# Reading a minibinder's interface with a thiamine pyrophosphate-binding protein

The starting design is a 71-residue minibinder that lays its strands and one loop against a thiamine pyrophosphate-binding protein from Hymenobacteraceae.

Target: MILQAVIDIAEICARKGVQDVVLSPGSRCAPLTLAFARHPQLRVRTVPDERSAAFIGLGMAQQTGKPVVLVCTSGTAAYNYAPAVAEAFYQNIPLLVLTADRPPEWIDQLDGQTIRQSHIYGGHVKRSLDFPVDATHPDSQWHAARLVNEALNEAYAFPEGPVHSTFAARTFLSRGRRGVCLCF

Starting design: GRFIEEIMTLDELIQFAADNNLDLTEDDFSEENQDPIYGYWAFESYKDGIFILIMAYLNDDGTYDVDALVQ

In silico complex, binder last:
């Protein structure tokens, strides 16, 4: 079951005027992919090649003047967004780049998908934000929602530009509870 | 796109995937393919302009909570 905080990300994006989402599939971003694709107000396009996906999203944002959301998994996929993110920065085009990362205990393993993702775009984004690692607690869920709002406000704020938000895998899922018992 | 949120047995899940041109076998649900933190499996295919994504989470009774997208 997809965590409510992830569902709320898609809702906040829609409420703040995002129309277009470009998804590049991957196992670690499956929860984000499902949350965005299920939203009735968002136009979701799947583009497997991340470099192409980012330039498609750039073009959409340039034409509409509204932020476009890019979603991919961690690793070299996120790095393939960098040329389009740099272009968005210098052209003042609003993008929200959402990358799904592994939890901190997995980041340093040798794997093409486990490079450090925080701040990978350097000075080519207006802001880099790290979402809470564990968003199952109500306070953490409220904090995650506030960060998405902040990210979109930054992307829209003059001069417009790209913003990067990193999500750890632990923020995506909750197990369905058997029964309705609240275990205090 | 078409969204599915259902509880399935493994056999139902494999058949659901097959009905949507994603060929899975029981071996695809090995611990090796399971997310090491959250325990879900995710499978995807992009064929003939049709995208399918299946996210499956194993319940204690041996069924799967399935979230799927066919686009």
């Amino acid at each position: 079951m997809i965590l409510q905080a992830v569902i709320d990300i898609a809702e906040i994006c829609a409420r703040k005027g995002v129309q277009d989402v470009v998804l590049s599939p991957g196992s670690r971003c499956a929860p984000l992919t499902l949350a965005f694709a299920r939203h009735p107000q968002l136009r979701v396009r799947t583009v497997p090649d991340e470099r192409s996906a980012a330039f498609i999203g750039l073009g959409m944002a340039q034409q509409t003047g509204k932020p476009v959301v890019l979603v991919c998994t961690s690793g070299t996929a996120a790095y393939n967004y960098a040329p389009a993110v740099a272009e968005a920065f210098y052209q003042n085009i609003p993008l929200l780049v959402l990358t799904a990362d592994r939890p901190p205990e997995w980041i340093d393993q040798l794997d093409g998908q486990t490079i450090r993702q925080s701040h990978i775009y350097g000075g080519h984004v207006k802001r880099s934000l790290d979402f809470p690692v564990d968003a199952t607690h109500p306070d953490s869920q409220w904090h995650a929602a506030r960060l998405v709002n902040e990210a979109l406000n930054e992307a829209y704020a003059f001069p417009e530009g790209p913003v990067h938000s990193t999500f750890a895998a632990r923020t995506f899922l909750s197990r369905g509870r058997r029964g309705v018992c609240l275990c205090f | 796109g078409r969204f599915i949120e259902e509880i399935m047995t493994l056999d139902e899940l494999i058949q659901f995937a097959a009905d949507n041109n994603l060929d899975l076998t029981e071996d695809d649900f090995s611990e090796e393919n399971q997310d090491p933190i959250y325990g879900y499996w995710a499978f995807e295919s992009y064929k003939d302009g049709i995208f399918i994504l299946i996210m499956a989470y194993l319940n204690d009774d041996g069924t799967y909570d399935v979230d799927a997208l066919v686009q």

The binder's F3, L53, M55 and L69 cover a target helix running from A30 to R38, while its E5 and D67 form salt bridges with R38. Binder loop residues 36 to 40 reach toward the target's W106, R170 and L173. All structures and changes in binding are computed predictions, untested by experiment.

Each round edits the binder and compares it with the reference, the best design so far.

## 1. L53->Y and A68->D

L53 rests on the target's A30, T33 and L34, and A68 grazes L34. What do a ring and a charge do here?

Result: The variant ranks lower and cannot be placed reliably. Tyrosine may crowd the helix, or aspartate may suit its nonpolar surroundings poorly.

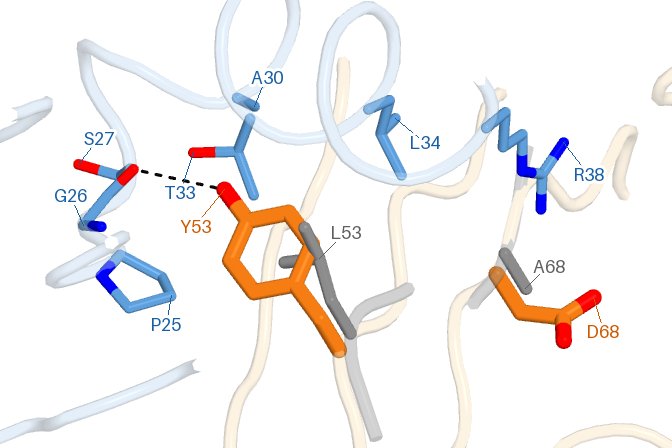
L53->Y and A68->D near the target's A30, T33 and L34, with old side chains gray, new ones orange and target residues blue. Only one of the repeated predictions is pictured each time, with dashes for its possible hydrogen bonds; the description keeps to bonds found in a majority of the models.

## 2. Y40->S and D67->N

Y40 hydrogen-bonds to the target's S27 backbone and touches L173, while D67 pairs with R38. How much do these contacts matter?

Result: The ranking is about level, so the reference stays. In a shifted pose, S40 has no lasting contact and N67 only brushes the target's M1, I2 and L34. A new bond from binder Q71 to the target's T46 backbone may offset the losses.

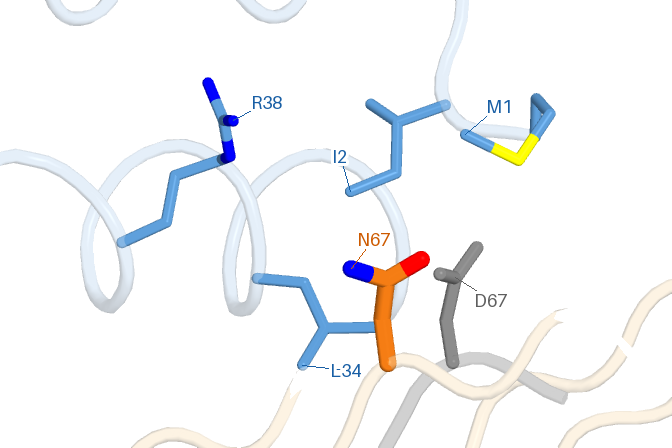
D67->N with the target's M1, I2, L34 and R38.

## 3. M55->F and L69->D

M55 lies against the target's I2, P31, L34 and L173, and L69 against A37. How does this pair fare?

Result: It ranks lower, with no dependable pose. A rigid ring may fit less well than flexible methionine, and a charge beside A37 could be costly to bury.

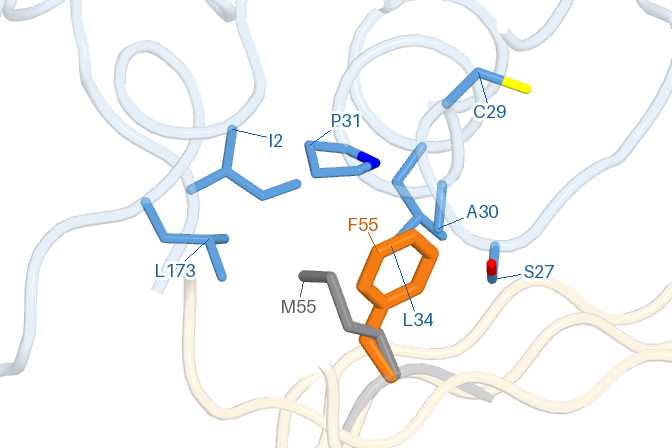
M55->F, laid onto the earlier pose, near the target's I2, P31, L34 and L173.

## 4. I37->E and Y57->M

I37 touches the target's P103, W106 and R170, and Y57 touches R175. What follows from replacing both?

Result: Little changes in rank. E37 keeps contact with R170 but sits near the target's like-charged E105, so attraction and repulsion may cancel. M57 skims the target's M1 and G176.

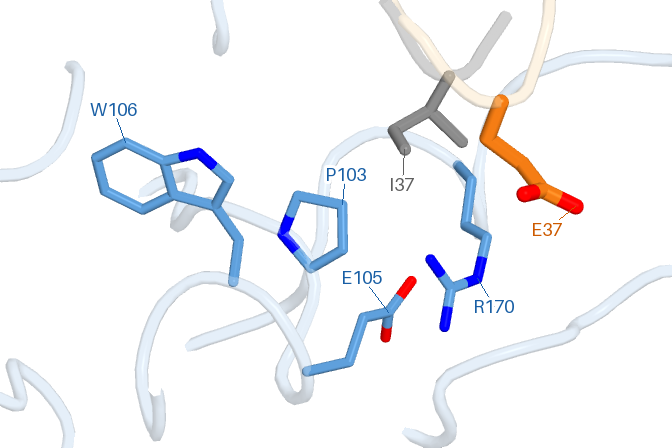
I37->E among the target's P103, E105, W106 and R170.

## 5. L58->M and Q71->E

The backbone of L58 bonds to the target's R175, and Q71 hydrogen-bonds to T46. Does the ranking move?

Result: It roughly holds. The pose shifts and M58 only grazes R175, but E71 keeps the T46 bond, suggesting that an acid can serve here.

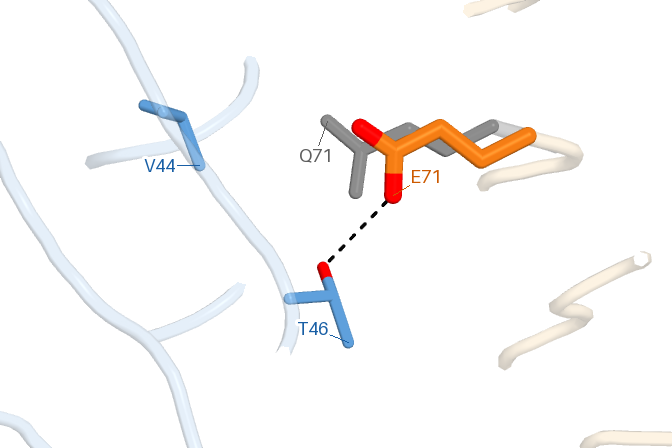
Q71->E beside the target's V44 and T46.

## 6. Y38->W and F51->M

Y38 contacts the target's A169, R170 and L173 and bonds to the R170 and T171 backbone. F51 covers the target's P25 and T46. What happens when both rings change?

Result: The variant ties, more or less, with the reference. Its pose is uncertain, so contacts cannot explain why.

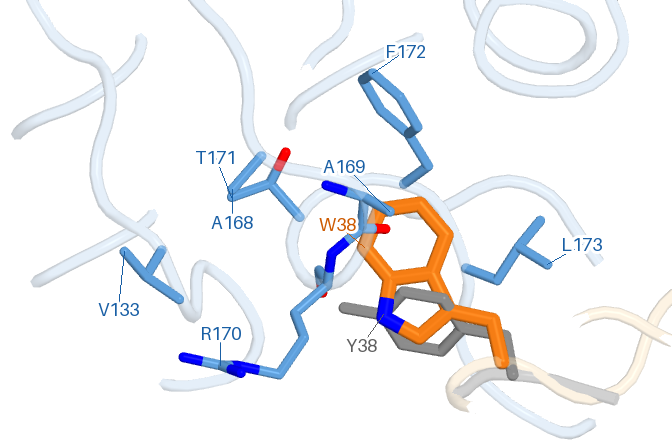
Y38->W, laid onto the earlier pose, near the target's R170, T171 and L173.

## 7. E44->R and F51->Q

E44 sits against the target's P25 and G26, bonding to the G26 backbone, and F51 meets P25 and T46. What do a charge reversal and an amide bring?

Result: A lower rank, and no trustworthy placement. Arginine cannot accept a backbone hydrogen bond as glutamate can, and glutamine offers less nonpolar surface. Either could be responsible.

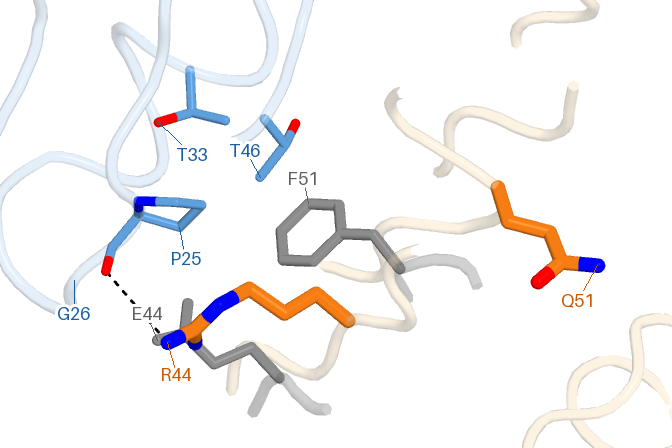
E44->R and F51->Q near the target's P25, G26 and T46.

## 8. F3->S and Y40->L

F3 leans on the target's A37 and R38, while Y40 engages S27 and L173. How does the design respond to smaller side chains?

Result: It ranks about the same. With the pose unresolved, this is weak evidence that either ring is dispensable.

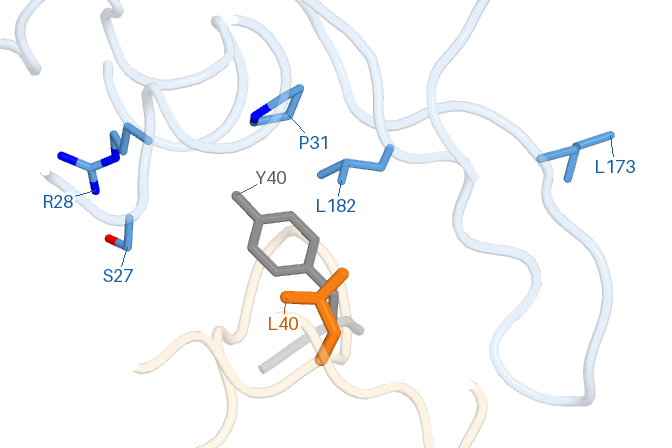
Y40->L near the target's S27, P31 and L173.

## 9. F3->Y and L69->F

Both old residues touch the target's A37, and F3 also meets R38. What does added bulk do?

Result: The variant ranks far higher and becomes the reference. Y3 adds contact with the target's L34, and F69 reaches V44. The pose shifts, giving binder Q71 a bond to the T46 backbone and breaking D67's salt bridge. Broader nonpolar coverage is the likely gain, though neither edit is tested alone.

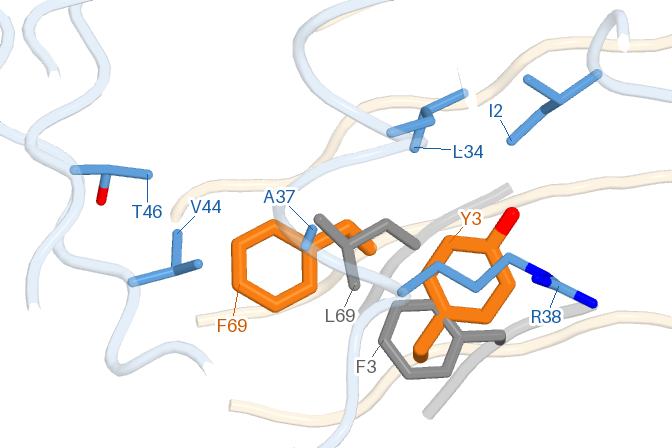
F3->Y and L69->F around the target's L34, A37, R38 and V44.

## 10. Y3->L and M55->F

Y3 spans the target's L34, A37 and R38, and M55 meets I2, P31 and L34. What if one position loses a ring and the other gains one?

Result: This ranks lower, although the D67 salt bridge returns in a shifted pose. L3 loses the target's L34 and F55 loses I2, so thinner packing is a plausible cause.

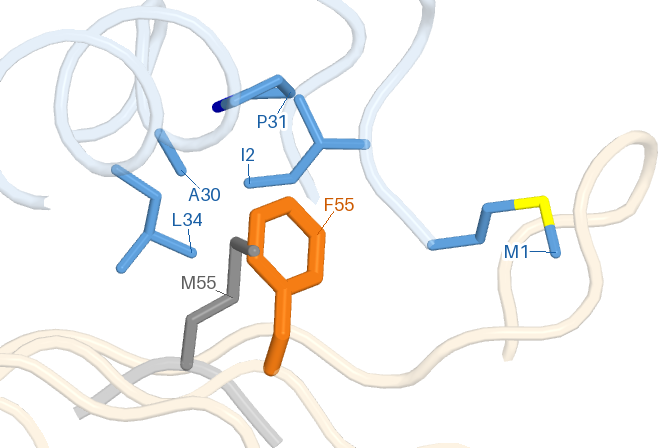
M55->F with the target's I2, P31 and L34.

## 11. I37->E and Y57->S

In the reference, I37 touches only the target's R170, and Y57 has no stable partner. How do polar replacements fare?

Result: They rank higher and are carried forward. E37 lies lightly against the target's T136 and R170, and S57 against M1. As the pose shifts, binder Y40 gains the target's P31 and M55 gains M1. The benefit may be indirect, and it could depend on the background or the second edit, since I37->E brings no gain in round 4.

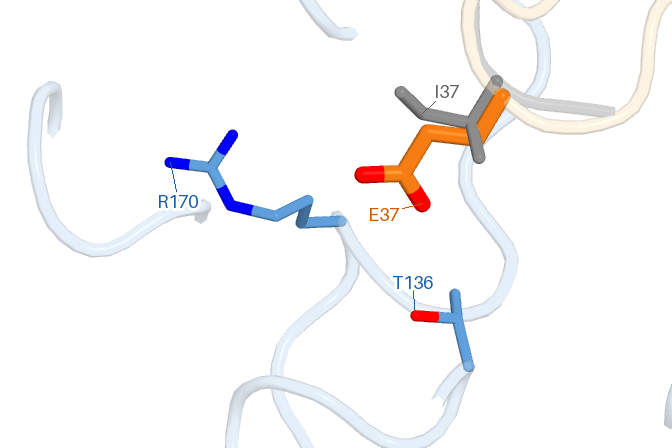
I37->E near the target's T136 and R170, with the old binder laid onto the new pose.

## 12. E32->Q and S45->W

Neither E32 nor S45 holds a steady contact with the target. Do such positions affect the ranking?

Result: Here the design ranks lower. The new residues also make no lasting contact, though the pose moves. Contacts do not explain the drop, which might arise within the binder's own fold.

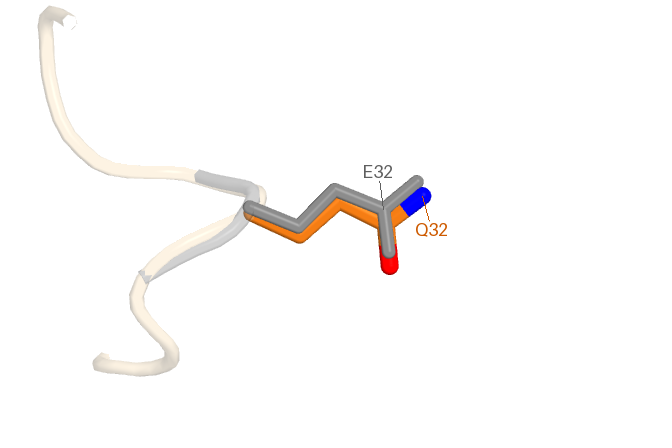
E32->Q, with the old binder laid onto the new pose and no target residue close enough to draw.

## 13. L53->Y and Q71->M

L53 meets the target's A30, T33 and L34. Q71 now touches R45 and bonds to T46 and to the V44 and T46 backbone. What comes of this combination?

Result: It ranks far lower, without a credible pose. Methionine cannot reproduce those hydrogen bonds, and tyrosine may again be too large for the helix surface.

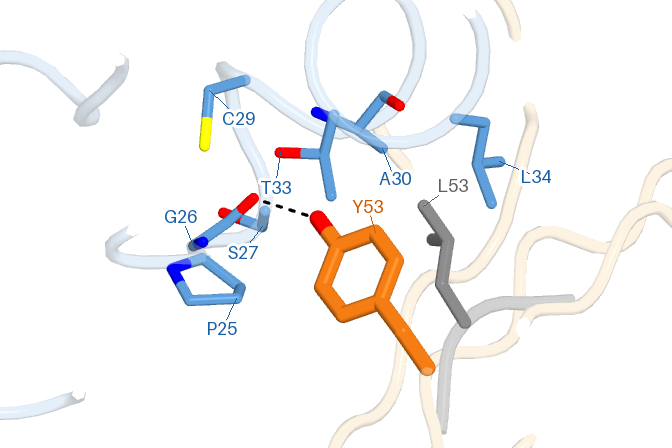
L53->Y near the target's A30, T33 and L34.

## 14. E44->Q and A68->Y

E44 touches the target's G26 and bonds to its backbone, while A68 just reaches L34. How do an amide and a ring compare?

Result: The pair ranks lower. In a shifted pose, Q44 touches the target's P25 but lacks the G26 bond, and Y68 finds no steady partner. Binder Y3 also loses the target's A37. The missing bond may contribute, as may bulk at position 68.

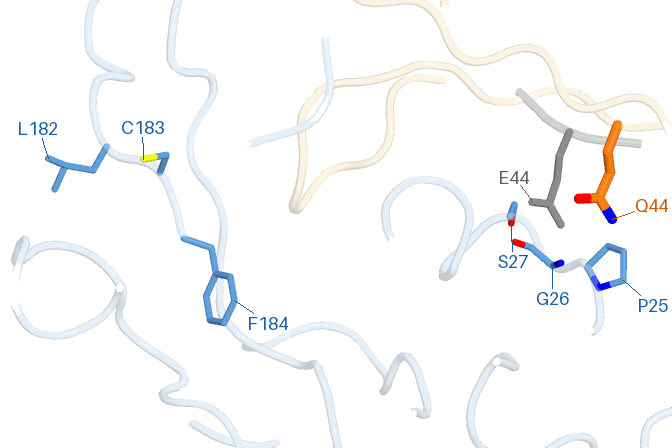
E44->Q beside the target's P25, G26 and S27.

## 15. L53->V and Q71->D

L53 covers the target's A30, T33 and L34, and Q71 engages V44, R45 and T46. What does shortening both do?

Result: The design ranks higher and replaces the reference. The pose shifts, with V53 keeping the target's A30 and L34, and D71 bonding to both the side chain and backbone of T46. Shorter side chains may let the strands seat better, but the two edits cannot be separated.

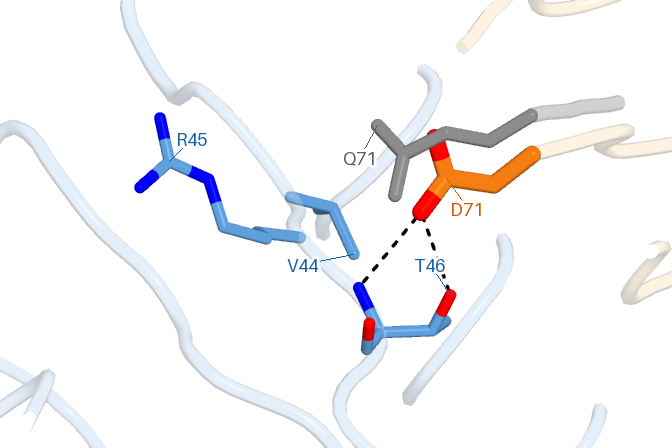
Q71->D beside the target's V44, R45 and T46.

## What the target favors

The best design comes from round 15 and ranks far higher than the start. It carries F3->Y, I37->E, L53->V, Y57->S, L69->F and Q71->D.

Final design: GRYIEEIMTLDELIQFAADNNLDLTEDDFSEENQDPEYGYWAFESYKDGIFIVIMASLNDDGTYDVDAFVD

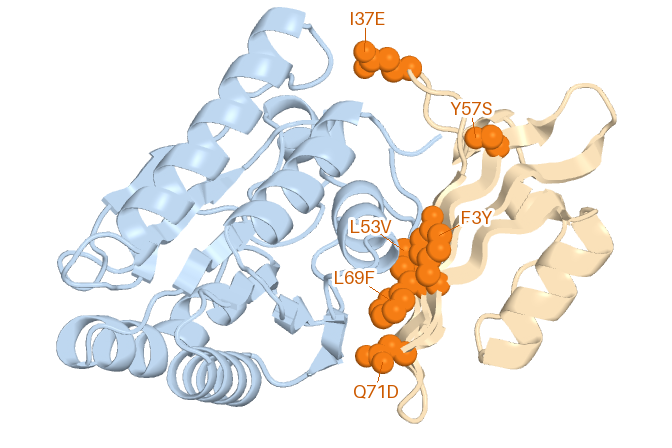
The final complex, with the target pale blue, the binder pale orange and side chains that differ from the start as orange spheres.

Its interface is predicted with confidence and includes backbone hydrogen bonds from binder residues 42 to 44 to the target's C181, L182 and C183.

The predictions favor nonpolar coverage of the target's A30 to R38 helix: aromatic rings at binder positions 3 and 69, a compact aliphatic residue at 53, and methionine at 55. Beside that helix, they favor keeping binder F51 over the target's P25 and T46, glutamate at 44 for the G26 backbone, and a hydrogen-bonding side chain such as aspartate at 71 for T46. Binder positions 37 and 57 tolerate polar residues, and D67's salt bridge appears optional.

The predictions argue against tyrosine at 53, phenylalanine at 55, aspartate at 69, methionine at 71, and the replacements tried at 44 and 68. Because edits always come in pairs, each of these preferences remains an inference.